# Substitutions in a minibinder against bacterial thioredoxin

A phenylalanine on a loop of bacterial thioredoxin lay at the centre of the site addressed by this 90-residue helical minibinder. All structures and outcomes described here reflect a computational prediction of the interface, and none came from a laboratory measurement.

Target sequence: MEKISLADLDQKLLSSTFVILDFSSPGCAPCQKIAQGLPALLAELHPAAITAYEVDITREALIASRFFVLGVPTLILFKEGLEIGRFNSLPKTDTIKRLLS

Starting binder: NELLRALKEVMKDYFEWAIKTVDTPEELADRFFKKFNSLAENDPDLPEDDAKRIKKKFKKVFKKAKGKKVSEIKEDLFEAVDEVFDELLQ

In the starting model, binder helices 1 and 2 surrounded this phenylalanine, Phe68, and its target neighbour Leu70. Helix 1 also met target Leu62, Ser65 and Arg66, while helix 2 reached target Glu83. Each step substituted binder residues in the running best, initially the starting design, and was compared with it.

## Step 1: L7I

Binder Leu7, in helix 1, rested against target Leu70. Once L7I was introduced, the predicted interaction weakened sharply, and the substitution was dropped. The binder could no longer be placed reliably. Isoleucine is as hydrophobic as leucine but branches at the β-carbon, next to the backbone, which may have disturbed the packing.

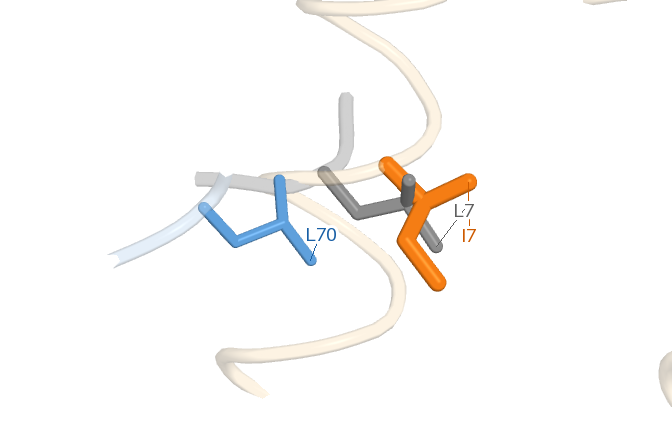
L7I near target Leu70, with the old side chain in gray, the new one in orange and the target residue in blue. Dashes in these pictures mark polar contacts in a single prediction; the text follows the consensus of the predictions, so the two can differ.

## Step 2: L39I

Binder Leu39, in helix 2, touched target Phe68 and Leu70. Predicted binding under L39I was severely impaired, so leucine stayed. No dependable model of the complex emerged. Moving bulk toward the backbone probably made the side chain a poorer fit against the target loop.

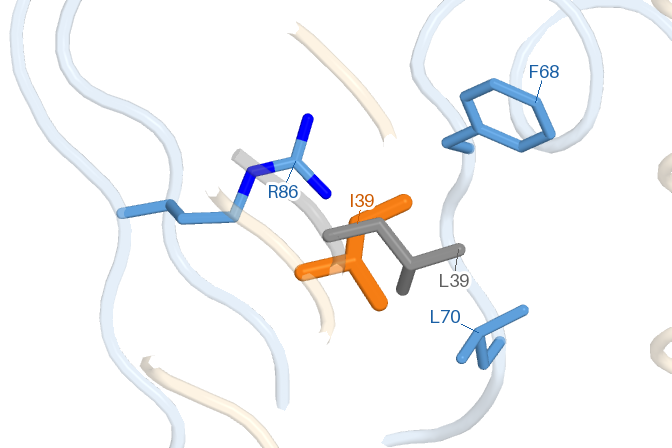
L39I with target Phe68, Leu70 and Arg86.

## Step 3: Y14M, L39S and D43T

Binder Tyr14 lay against target Arg66 and Phe68, binder Leu39 met Phe68 and Leu70, and binder Asp43 grazed Leu70. Together, Y14M, L39S and D43T made predicted binding weaker and were discarded. The binder's placement became uncertain. Losing an aromatic ring and a leucine plausibly uncovered part of Phe68, although the individual effects could not be separated.

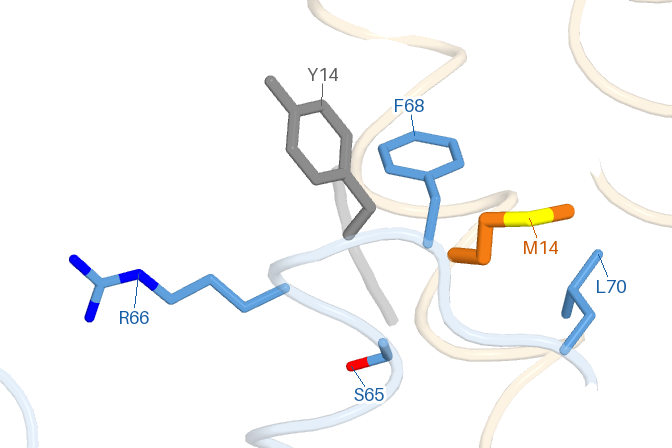
Y14M with target Ser65, Arg66, Phe68 and Leu70.

## Step 4: Y14F

Y14F removed only the hydroxyl from binder Tyr14, which touched target Arg66 and Phe68. The design was predicted to bind worse, and tyrosine was retained. With no reliable arrangement of the two proteins, the contacts offered no explanation.

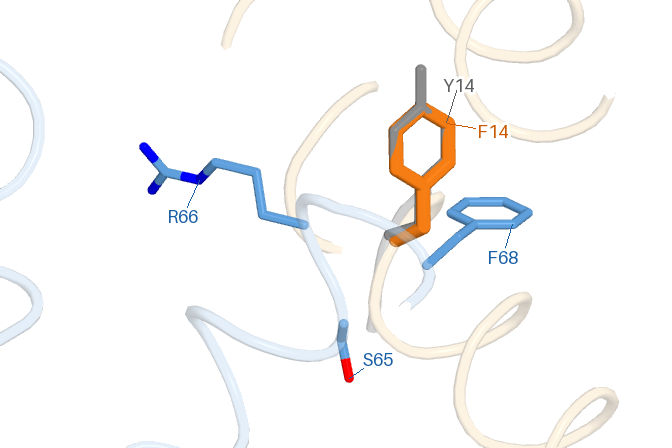
Y14F with target Ser65, Arg66 and Phe68.

## Step 5: D43N

Asp43, in a binder loop, only brushed target Leu70. Once D43N was introduced, the predicted interaction persisted essentially unaltered, and the running best stood. Asn43 made the same marginal contact, suggesting that the negative charge mattered little at this edge of the interface.

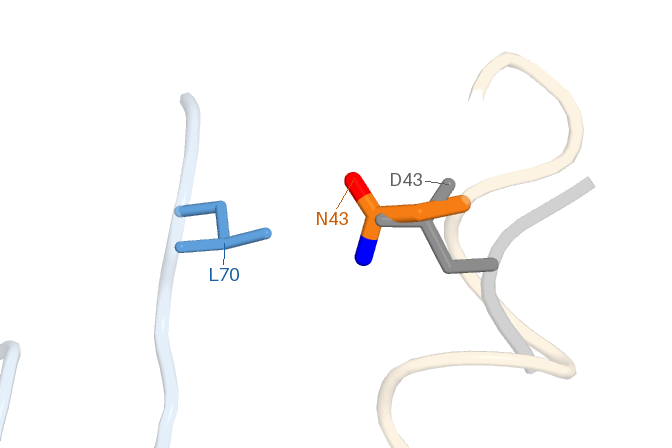
D43N beside target Leu70.

## Step 6: A6K

Binder Ala6, in helix 1, scarcely reached target Leu70. Predicted binding under A6K was improved, and this variant became the running best. Lys6 also made only glancing contact with Leu70, so direct packing did not explain the gain. A broader effect of the added positive charge was one possibility.

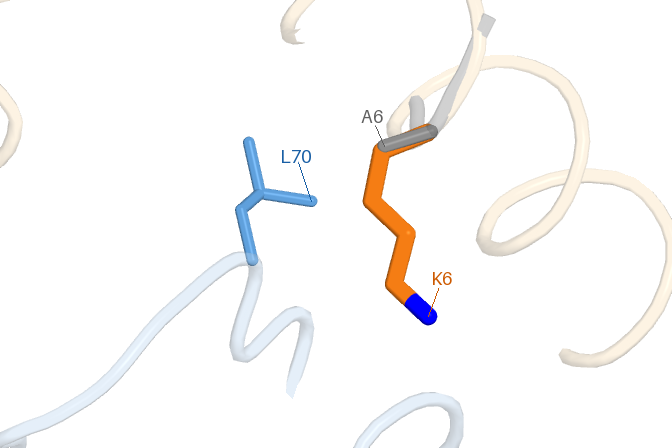
A6K beside target Leu70.

## Step 7: L7M, K35R and L39I

Binder Leu7 touched target Leu70, and binder Leu39 touched Phe68 and Leu70. Binder Lys35 lay along target Phe67 and Phe68 and formed a salt bridge with target Glu83. L7M, K35R and L39I made predicted binding much weaker, and none was kept. The complex could not be modelled with confidence. L39I had been damaging alone and may have sufficed here, leaving the other substitutions unresolved.

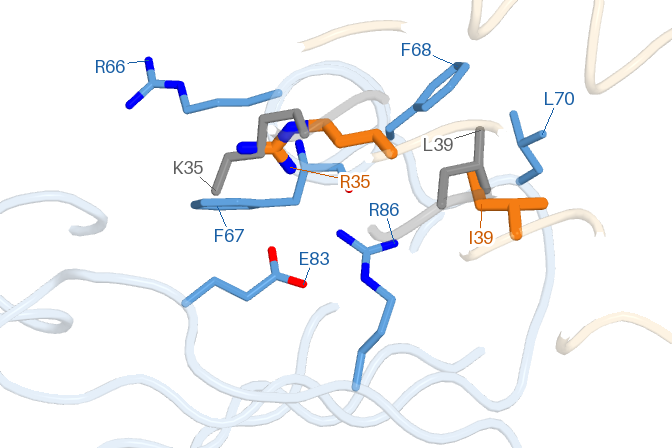
K35R and L39I with target Arg66, Phe67, Phe68, Leu70, Glu83 and Arg86.

## Step 8: L39M

L39M placed an unbranched side chain where binder Leu39 met target Phe68 and Leu70. The design ended up binding far better in the prediction and became the running best, with A6K still in place. Met39 kept both partners, and binder Leu7 now reached Phe68 as well, although binder Lys35 lost its salt bridge to target Glu83. The longer, more flexible methionine may have let both helices settle more closely around the target loop.

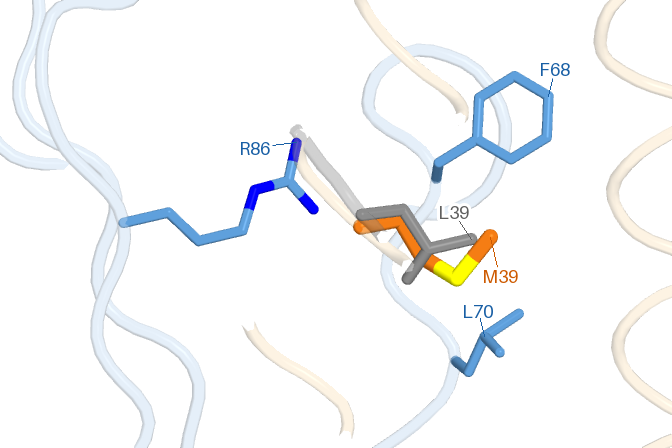
L39M with target Phe68, Leu70 and Arg86.

## Step 9: L7W

Binder Leu7 now contacted both target Phe68 and Leu70. Once L7W was introduced, the modelled interaction weakened greatly, and leucine was kept. No trustworthy binding geometry remained. The indole ring was probably too large. Taken with L7I, this suggested that the position depended on shape as well as hydrophobicity.

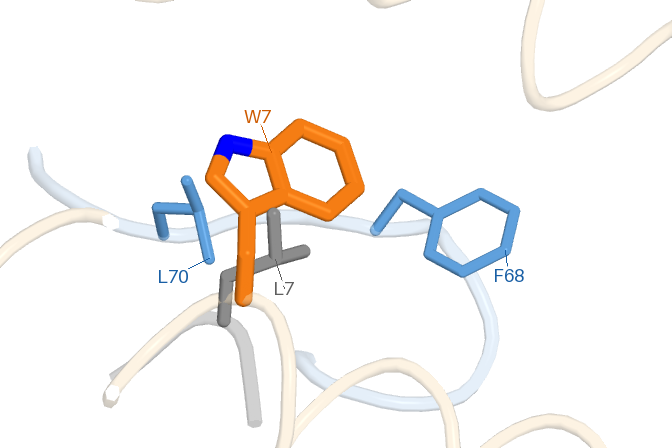
L7W with target Phe68 and Leu70.

## Step 10: D13L, W17R and F36H

Binder Asp13 touched target Leu62 and Ser65, hydrogen-bonding to the serine. Binder Trp17 leaned on target Arg66, and binder Phe36 skimmed target Phe68. Predicted binding under D13L, W17R and F36H was severely impaired, and the set was rejected. The binder had no well-defined position. Leucine cannot form the side-chain hydrogen bond, arginine could repel Arg66, and histidine is more polar than phenylalanine, so any of these substitutions might have contributed.

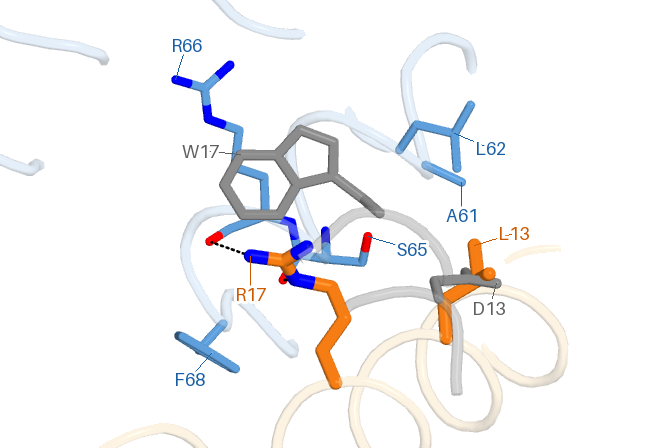
D13L and W17R with target Ala61, Leu62, Ser65, Arg66 and Phe68.

## Step 11: F36L

Binder Phe36, in helix 2, made only slight contact with target Phe68. F36L made predicted binding weaker and was not adopted. Leu36 actually sat against Phe68, but binder Leu7 lost its contact with that ring. Phe36 may therefore have acted indirectly, supporting the arrangement of neighbouring binder side chains.

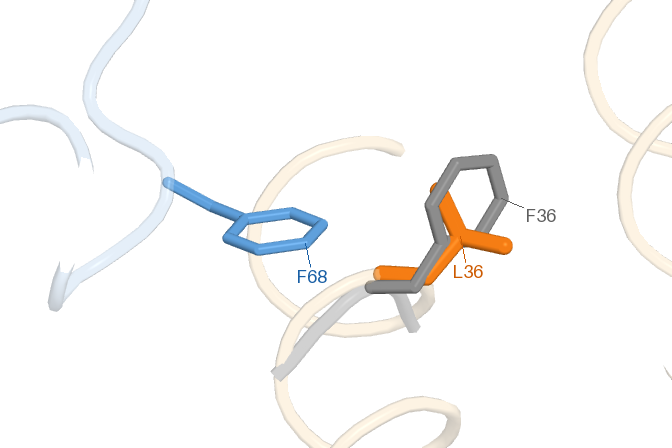
F36L beside target Phe68.

## Step 12: F32N

F32N put a small polar amide in place of binder Phe32, a helix 2 residue lying against target Phe68. The design was predicted to bind far worse and was set aside. Asn32 hardly reached Phe68, and binder Leu7 again lost contact with it. The substitution probably removed one wall of the hydrophobic pocket around the target ring.

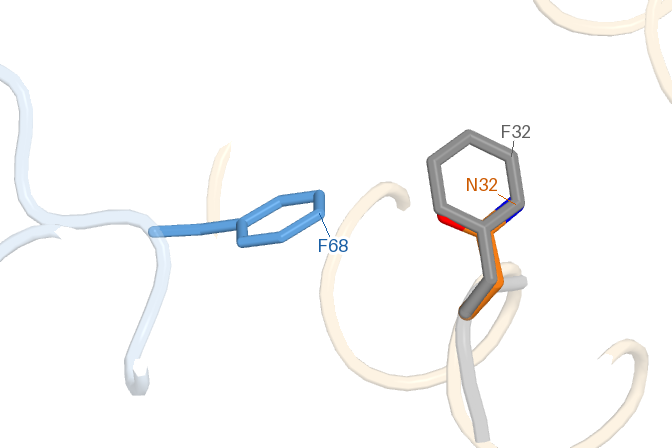
F32N beside target Phe68.

## Step 13: V10F

Binder Val10, in helix 1, sat among target Ser65, Phe68 and Leu70. Once V10F was introduced, the computed interaction weakened sharply, so valine remained. Phe10 kept those partners and added target Ala64 and Val69. Binder Lys6 gained a hydrogen bond to the Leu70 backbone, while binder Asp13 lost its bond to Ser65. Despite its wider contacts, the bulky ring may have wedged helix 1 out of its preferred position.

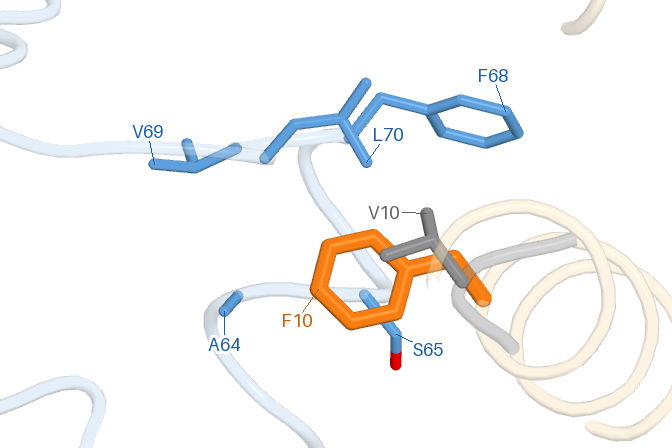
V10F with target Ala64, Ser65, Phe68, Val69 and Leu70.

## Step 14: V10I, D13N and E75K

Binder Val10 touched target Ser65, Phe68 and Leu70, and binder Asp13 met target Leu62 and Ser65. Glu75, in binder helix 4, had no persistent target contact. Predicted binding under V10I, D13N and E75K was improved, and all three entered the running best.

Ile10 and Asn13 preserved the earlier contacts, including the hydrogen bond to Ser65, and Lys75 stayed off the interface. Binder Lys6 gained a hydrogen bond to the Leu70 backbone, and binder Asp43 settled against Leu70. Isoleucine's extra carbon may have filled space without the crowding suspected for phenylalanine, but no single substitution could be credited.

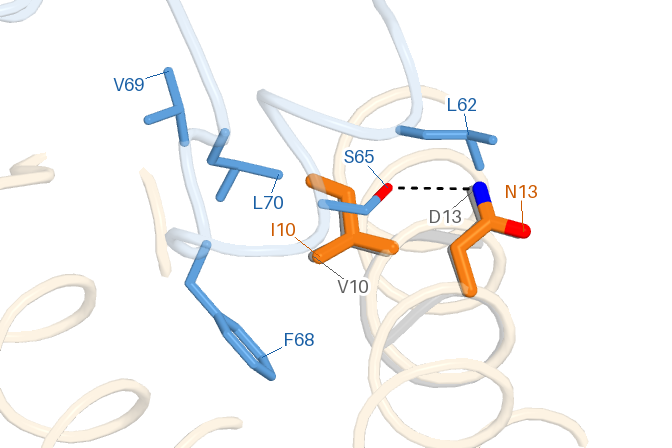
V10I and D13N with target Leu62, Ser65, Phe68, Val69 and Leu70.

## Step 15: Y14F, K35N and D43N

Binder Tyr14 contacted target Arg66 and Phe68, binder Lys35 contacted target Phe67 and Phe68, and binder Asp43 contacted target Leu70. Y14F, K35N and D43N made little difference to predicted binding and were not carried forward. Phe14 and Asn43 kept the same partners. Asn35 touched Phe68 and hydrogen-bonded to the Arg66 backbone, while binder Asn42 lost contact with target Phe87. Since Y14F alone had been unfavorable, the new bond or the intervening substitutions may have offset its cost.

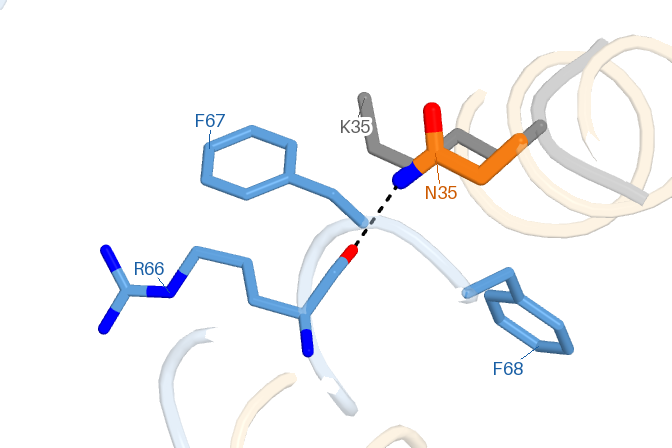
K35N with target Arg66, Phe67 and Phe68.

## Step 16: M39I

Binder Met39 spanned target Phe68 and Leu70. With M39I, the design ended up binding far worse in the prediction, and methionine was retained. Ile39 reached only Phe68. Along helix 2, binder Phe36 lost target Phe68, and binder Ser38 lost a hydrogen bond to target Glu83. Binder Lys35 left target Phe67 and lay near the like-charged target Arg86. As in step 2, a β-branched side chain seemed to fit poorly, perhaps shifting the whole helix.

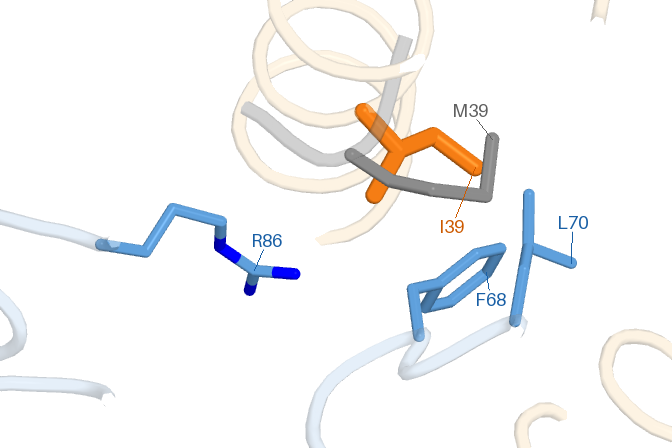
M39I with target Phe68, Leu70 and Arg86.

## Step 17: K34R

Binder Lys34, in helix 2, had no consistent contact with the target. Once K34R was introduced, the predicted interaction stayed about the same, and the running best was unchanged. Arg34 found no lasting partner either, as might be expected for a charge-preserving exchange outside the interface.

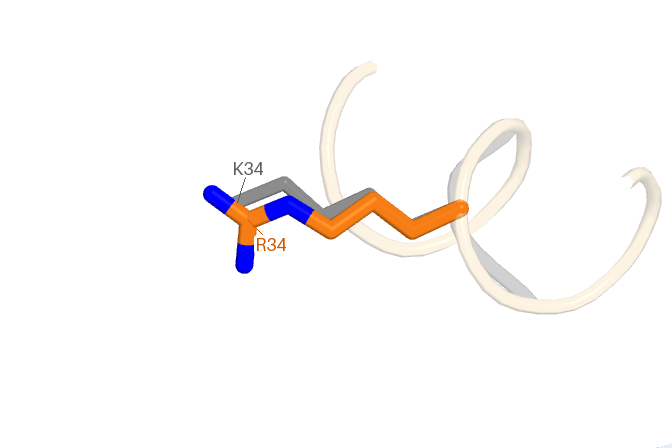
K34R, with no target residue near enough to be drawn.

## Step 18: K6V, N13Q and F36W

Binder Lys6 lay against target Leu70 and hydrogen-bonded to its backbone. Binder Asn13 engaged target Leu62 and Ser65, and binder Phe36 touched target Phe68. Predicted binding under K6V, N13Q and F36W was severely impaired, and the set was discarded. Val6 lost the hydrogen bond and only grazed Leu70, whereas Gln13 and Trp36 kept their predecessors' contacts. Binder Met11 separated from Phe68, and binder Asn42 from target Phe87. The missing lysine and crowding by tryptophan were both plausible causes, though neither was isolated.

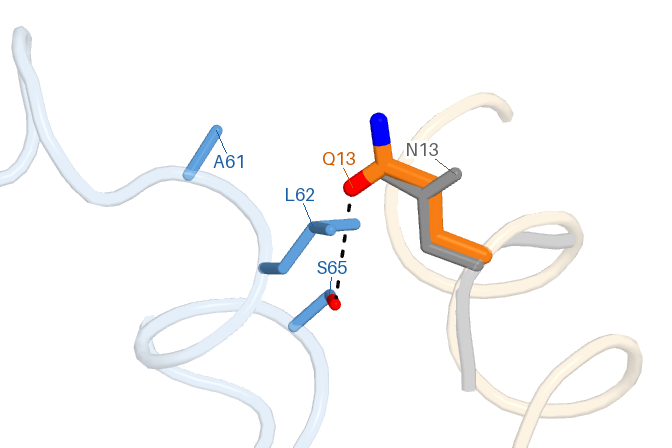
N13Q with target Ala61, Leu62 and Ser65.

## The resulting design

The best design overall came from step 14 and carried A6K, V10I, D13N, L39M and E75K. It was predicted to bind far better than the starting design, with a confidently modelled interface.

Final binder: NELLRKLKEIMKNYFEWAIKTVDTPEELADRFFKKFNSMAENDPDLPEDDAKRIKKKFKKVFKKAKGKKVSEIKKDLFEAVDEVFDELLQ

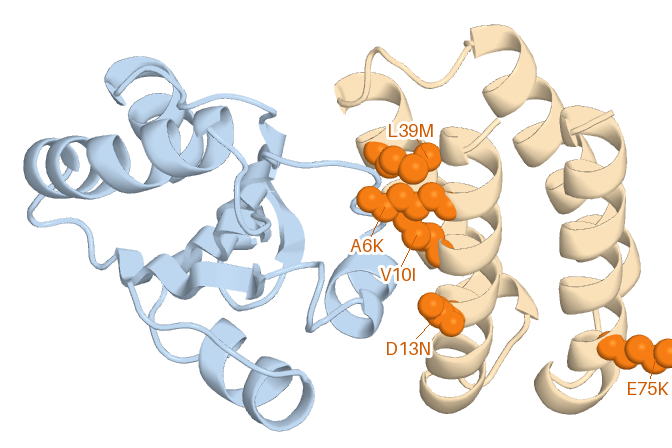
The final complex, with the target in pale blue, the binder in pale orange and the side chains that differ from the start as orange spheres.

## What the predictions favored

The predictions favored a closely fitted hydrophobic pocket around target Phe68 and Leu70. Binder Leu7, Ile10 and Met39 touched both residues, while binder Met11, Tyr14, Phe32, Lys35 and Phe36 completed the enclosure of Phe68. The preferred binder side chains were leucine at 7, a compact aliphatic residue at 10, phenylalanine at 32 and 36, and flexible methionine at 39. Tyrosine was the safer choice at 14.

Polar residues bordered this pocket. Binder Lys6 hydrogen-bonded to the target Leu70 backbone, binder Asn13 to target Ser65, binder Ser38 to target Glu83 and Arg86, and binder Asn42 through a backbone bond to target Asn88. Binder Trp17 covered target Arg66, and binder positions 34 and 43 tolerated conservative substitutions.

The predictions argued against isoleucine at binder positions 7 and 39, bulky rings at 7 and 10, a small polar residue at 32 and leucine at 36. Around the target loop, matching the shape appeared to matter more than adding bulk or contacts.